Biochemist: The starting design is an 84-residue minibinder: MSKEEIIAMLDFGDKYIKEMSLEAIIAYAQLLIAAAKHGYISKKNKKKIKRILKKLKKIENNPKYKKIVKPLIKELEKILKKLD

Its target is the ribosomal processing cysteine protease Prp from Spirochaetota: MIKVIFIKKEKCNSTYAYNFIEISGHASYNSNISLPCAAISFLIQSVSGFLKLHNIEACQDDGDTCSFNLDKLKQFDPDLVDYFVFSLKLIARDFPDDINIIY

A model of the two together, with the target as the first chain:
């Protein structure tokens, strides 16, 4: 089961009630990965890769948990934040047994 | 997720495919394979498979990724054959 935790670490921007997202329980790479796990993995890797390419320090990965700083991400690309958050919520809505969102 | 929503996510990835990290390329391949197993991939999507195969083959001998990448290549080649 993948856990997606929406976190308020400091005073939030007025747009969101949270300013960090932590994602844990991500499945290892293999060809038998389930559809929801594959979608989350691609979402995580594409956003984090894009941030690294542009030298934006808005993502941390300790091997078990990926953390995204939404305030920094929004300053760089607010449309990317909306895509990221919307996609996470959509996957979790449709696969509640595989993905758990915690606010 | 519907077929249309999964294809849209893959289309979004295609827009950035030249800039994708090795990890993102692997995750894209996993999503394609999972989508194909759900019956969401058709002849219209052959170009997506061909592009990602090209990218994976460039890294298939990388010691960090070869154990993961080689099975993905085999699965994608099977999918491509079935679409013919």

How does the binder sit?

Structural biologist: Its first helix lies against target L35, A39, F50, Y83 and L90. Its second meets target Y29, L35, F42 and Q45, among others, and its fourth reaches the target loop at Y29 and S31. All structures and binding changes here come from computational prediction, not measurement. Each candidate adds mutations to the best binder so far, the template.

Biochemist: Binder E5, in helix 1, touches target L90 near D94, while P71, in helix 4, has no steady partner. Will the target be bound less tightly after E5N and P71A?

Structural biologist: No, far more tightly, by prediction, and this becomes the template. N5 keeps target L90 and hydrogen-bonds to D94, while A71 grazes target S31. Replacing charge repulsion with a hydrogen bond plausibly helps, though neither mutation is tested alone.

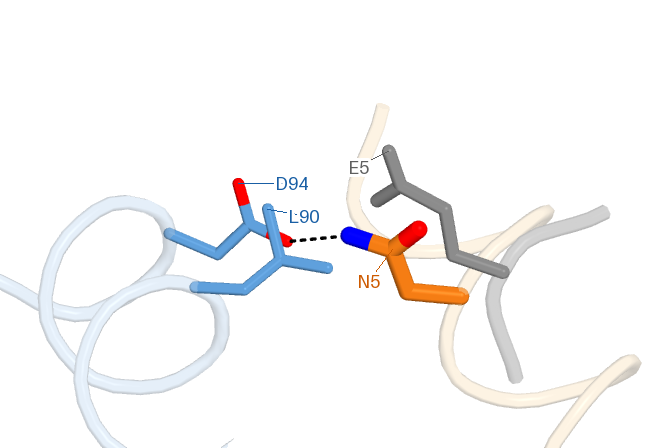
E5N beside target L90 and D94, with the old side chain gray, the new one orange and target residues blue. Only one of the repeated predictions is pictured each time, with dashes for its possible hydrogen bonds; the text follows the consensus of the predictions, so the two can differ.

Biochemist: Binder A34, in helix 2, rests on target L35, and E75, in helix 4, brushes target S31. Would the A34V, E75D candidate bind weaker than the template, or stronger?

Structural biologist: Weaker, the prediction says. V34 adds target A38, but D75 has no steady contact, and binder K37 loses its hydrogen bond to target N32. The branched valine may nudge the helix away from that loop.

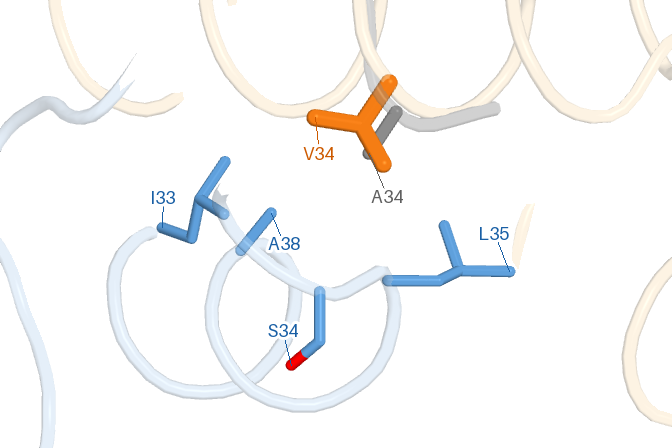
A34V with target I33, S34, L35 and A38.

Biochemist: Binder N5 bonds to target D94, and A34 meets target L35. Is N5I with A34L harmful or helpful to the complex?

Structural biologist: Very harmful, as modelled. I5 spreads over target F86, S87, L90 and I91 but cannot bond to D94, although binder S2 now does. L34 adds target I33, while binder Q30 loses it and K37 again loses target N32. Position 34 may have little spare room.

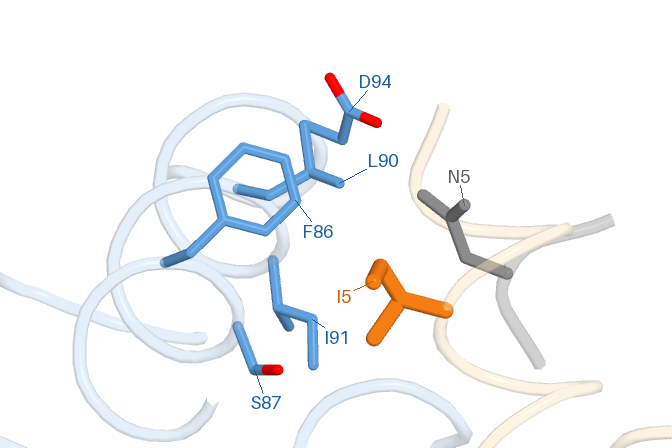
N5I with target F86, S87, L90, I91 and D94.

Biochemist: In helix 2, Y28 touches target F42, and L31 covers target A38, A39 and F42. Is it true, as my colleague thinks, that Y28F with L31Y binds more poorly?

Structural biologist: Yes, predicted binding is much poorer. F28 keeps target F42, and Y31 adds target L35 to the leucine's partners. The contacts show no loss, but a rigid, hydroxyl-tipped ring may fit this nonpolar patch badly.

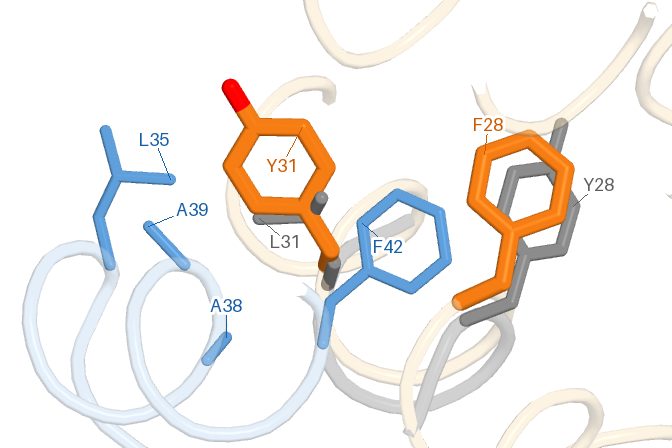
L31Y and Y28F with target L35, A38, A39 and F42.

Biochemist: Further along that helix, K37 hydrogen-bonds to target N32 and H38 leans on target L35. Will binding be looser after K37R and H38Q?

Structural biologist: No, it is predicted to be about as tight, so the template stays. R37 keeps the bond and adds one to the backbone of target S31, while Q38 only skims target L35. A gain and a loss may cancel.

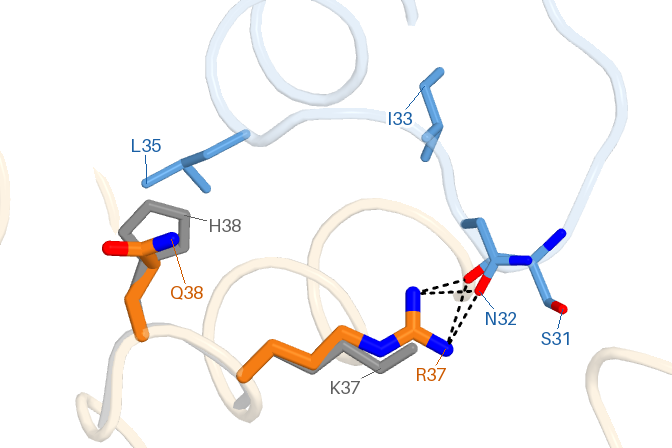
K37R and H38Q with target S31, N32, I33 and L35.

Biochemist: Binder F12, in helix 1, and Y28 both touch target F42 in the template. Would F12A with Y28L bind weaker or stronger?

Structural biologist: Probably neither; the predictions are roughly equal, and the template stands. A12 has no steady contact, while L28 still reaches target F42. Neither binder ring seems essential.

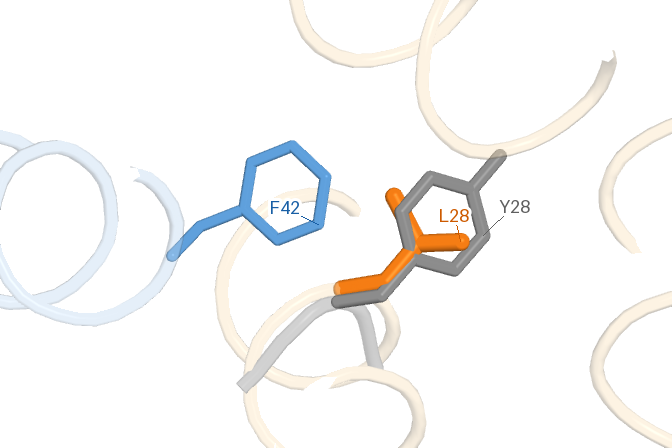
Y28L with target F42.

Biochemist: Binder E23, early in helix 2, lies against target Q45, and A71 grazes target S31. Do E23W and A71G harm or help?

Structural biologist: They do great harm to predicted binding. W23 keeps target Q45 and adds Y29, and G71 still grazes target S31, so the contacts don't explain it. Losing the glutamate could matter, or glycine could loosen helix 4.

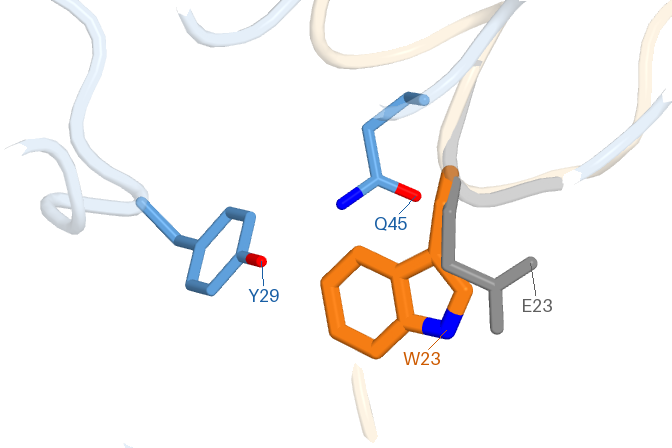
E23W with target Y29 and Q45.

Biochemist: E23L and L31E change the binder residues facing target Q45 and the A38, A39, F42 patch. My colleague expects poorer binding. Do you agree?

Structural biologist: Yes, the computed binding is far poorer. L23 trades target Q45 for Y29. E31 keeps the leucine's neighbors, which probably means partly burying a charge with nothing to compensate for its lost water.

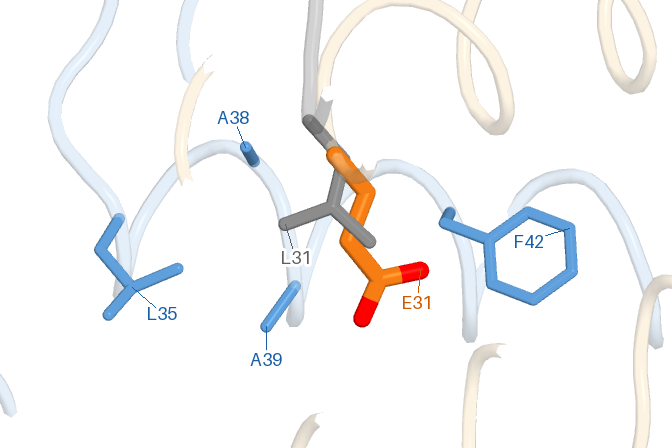
L31E with target L35, A38, A39 and F42.

Biochemist: Binder E23 meets target Q45, and L72, in helix 4, meets target S31. Will the target be held less tightly after E23F and L72A?

Structural biologist: Yes, far less tightly in the prediction. The binder cannot be placed reliably, so there are no new contacts to interpret, and either mutation could be responsible.

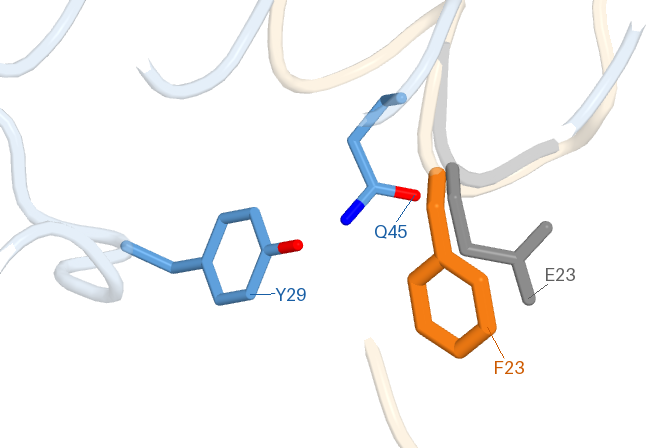
E23F with target Y29 and Q45.

Biochemist: In helix 2, A24 touches target Q45, and L31 sits on target A38, A39 and F42. Would A24V with L31F be weaker than the template, or stronger?

Structural biologist: Weaker is the prediction. V24 adds target F42 and S46, and F31 adds target L35, but binder E23 and A27 lose target Q45 and S41, respectively. Extra bulk may shift the helix, and every replacement for L31 so far accompanies a decline.

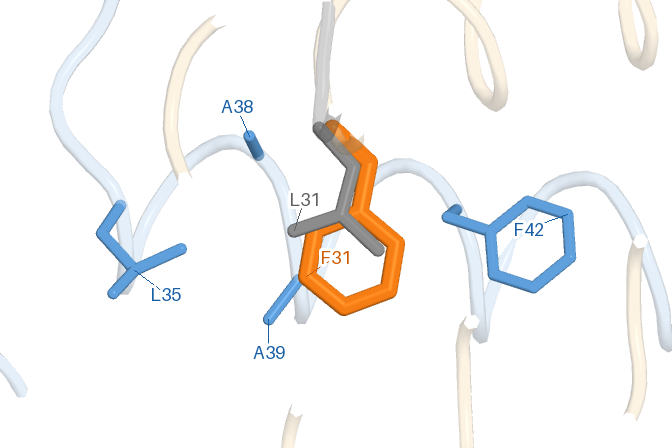
L31F with target L35, A38, A39 and F42.

Biochemist: The binder's terminal M1 brushes target L90, R93 and D94, while M9, in helix 1, nestles against target A39, F42 and I91. Are M1Q and M9L harmful or helpful?

Structural biologist: Helpful, as computed, and both enter the template. Q1 only grazes target D94. L9 keeps target A39 and I91, and binder F12 regains target Y83. Leucine, being less flexible, may settle more readily here, though M1Q could contribute.

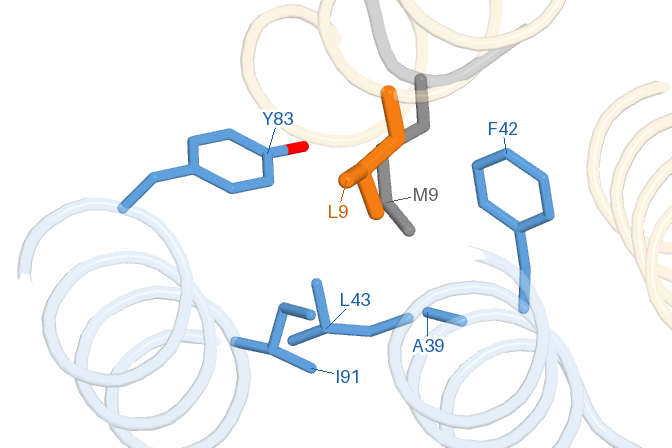
M9L with target A39, F42, L43, Y83 and I91.

Biochemist: Binder E19, in the loop after helix 1, has no steady partner, and A27, in helix 2, touches target F42 and Q45. Is my colleague right that E19K with A27S binds more poorly?

Structural biologist: No, predicted binding is comparable, and the template is unchanged. K19 just reaches target L53, and S27 keeps the alanine's partners, presumably because serine is also small.

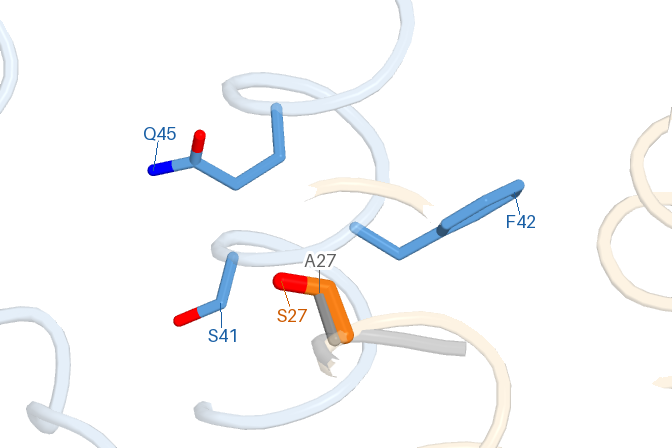
A27S with target S41, F42 and Q45.

Biochemist: Binder A24 contacts target Q45, and H38 contacts target L35. Will the grip loosen after A24Y and H38N?

Structural biologist: No, it is modelled as about equally tight, so neither is kept. Y24 moves onto target F42 and S46, and N38 retains target L35. Binder M20 shifts to target G49 and F50, while E23 loses target Q45. The interface seems to rearrange without net benefit.

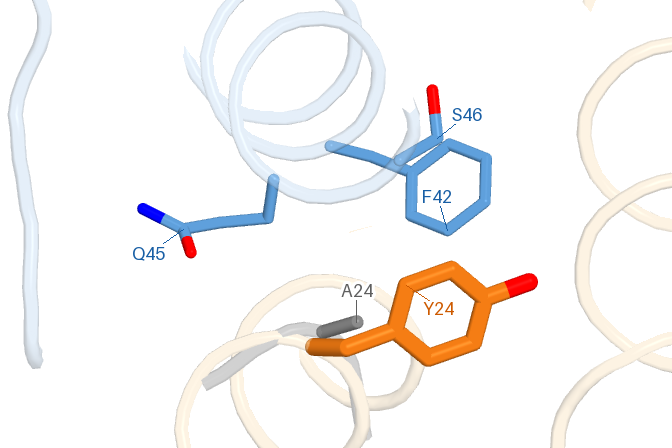
A24Y with target F42, Q45 and S46.

Biochemist: Binder A35, in helix 2, lightly touches target L35, and Y65, in a loop, rests on target Y29. Would A35E with Y65W bind weaker or stronger?

Structural biologist: Much weaker, according to the prediction. Both new residues keep the same partners, so the contacts offer little explanation. A charge beside target L35 might be costly, as might the larger ring.

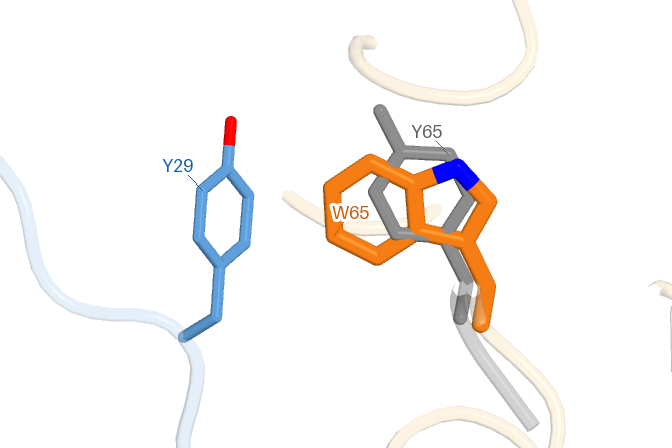
Y65W with target Y29.

Biochemist: Binder N5 touches target L90 and bonds to D94, and L9 meets target A39 and I91. Is N5G with L9M harmful or helpful?

Structural biologist: Harmful, by prediction. G5 only skims target L90 and has no side chain for D94, though binder S2 gains a backbone hydrogen bond there. M9 adds target F42 and L43. Losing the asparagine plausibly hurts, but glycine's flexibility or the return to methionine could too.

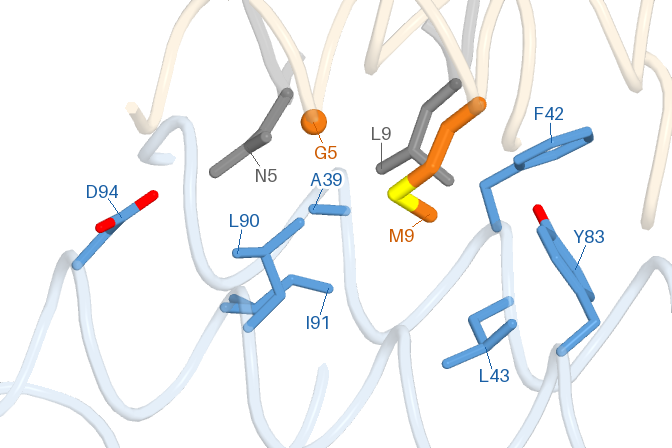
L9M and N5G with target A39, F42, L43, Y83, L90, I91 and D94.

Biochemist: Binder G13, in helix 1, scarcely reaches target F42, and E19 has no steady contact. My colleague thinks G13N with E19K binds more poorly. What is your opinion?

Structural biologist: It is predicted to bind more strongly, and both are kept. N13 lies against target F42, as binder L9 and L10 now do, and K19 settles on target L53. Since E19K made little difference alongside A27S, I suspect that filling the space at position 13 matters, but nothing isolates it.

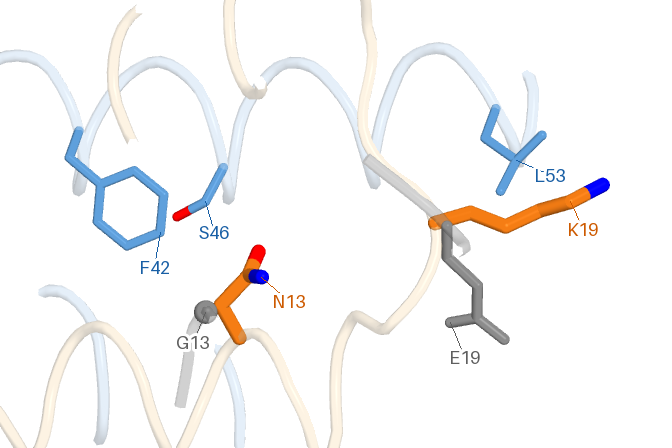
G13N and E19K with target F42, S46 and L53.

Biochemist: Which design comes out best overall?

Structural biologist: That candidate, carrying M1Q, E5N, M9L, G13N, E19K and P71A. Its interface is confidently modelled, and its predicted binding is far better than the starting design's. Its sequence is: QSKENIIALLDFNDKYIKKMSLEAIIAYAQLLIAAAKHGYISKKNKKKIKRILKKLKKIENNPKYKKIVKALIKELEKILKKLD

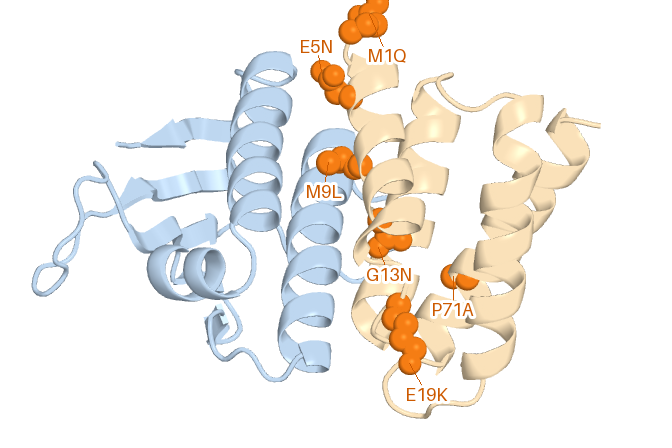
The whole final complex, with the target pale blue, the binder pale orange and side chains that differ from the start as orange spheres.

Biochemist: So what does this target want from a binder?

Structural biologist: The mutations come in pairs, so lessons about single positions are inferences. The predictions favor a nonpolar center, with binder L9 and L31 against target A39 and F42, and N13 also against F42. Binder I6, a small A34 and Y40 gather around target L35. At the edges they favor hydrogen bonds: a neutral N5 to target D94, Y16 to target D77, Q30 to the backbone of target S28 and N30, and K37 to target N32. Binder positions 12, 28 and 38 appear more tolerant.

They argue against an acid at binder position 5, a ring or an acid at 31, larger side chains at 34, hydrophobic replacements for E23, new glycines in the helices, and A35E combined with Y65W. Several candidates touch more of the target yet fare worse, so the predictions favor side chains that match the local space and polarity over those that simply reach further.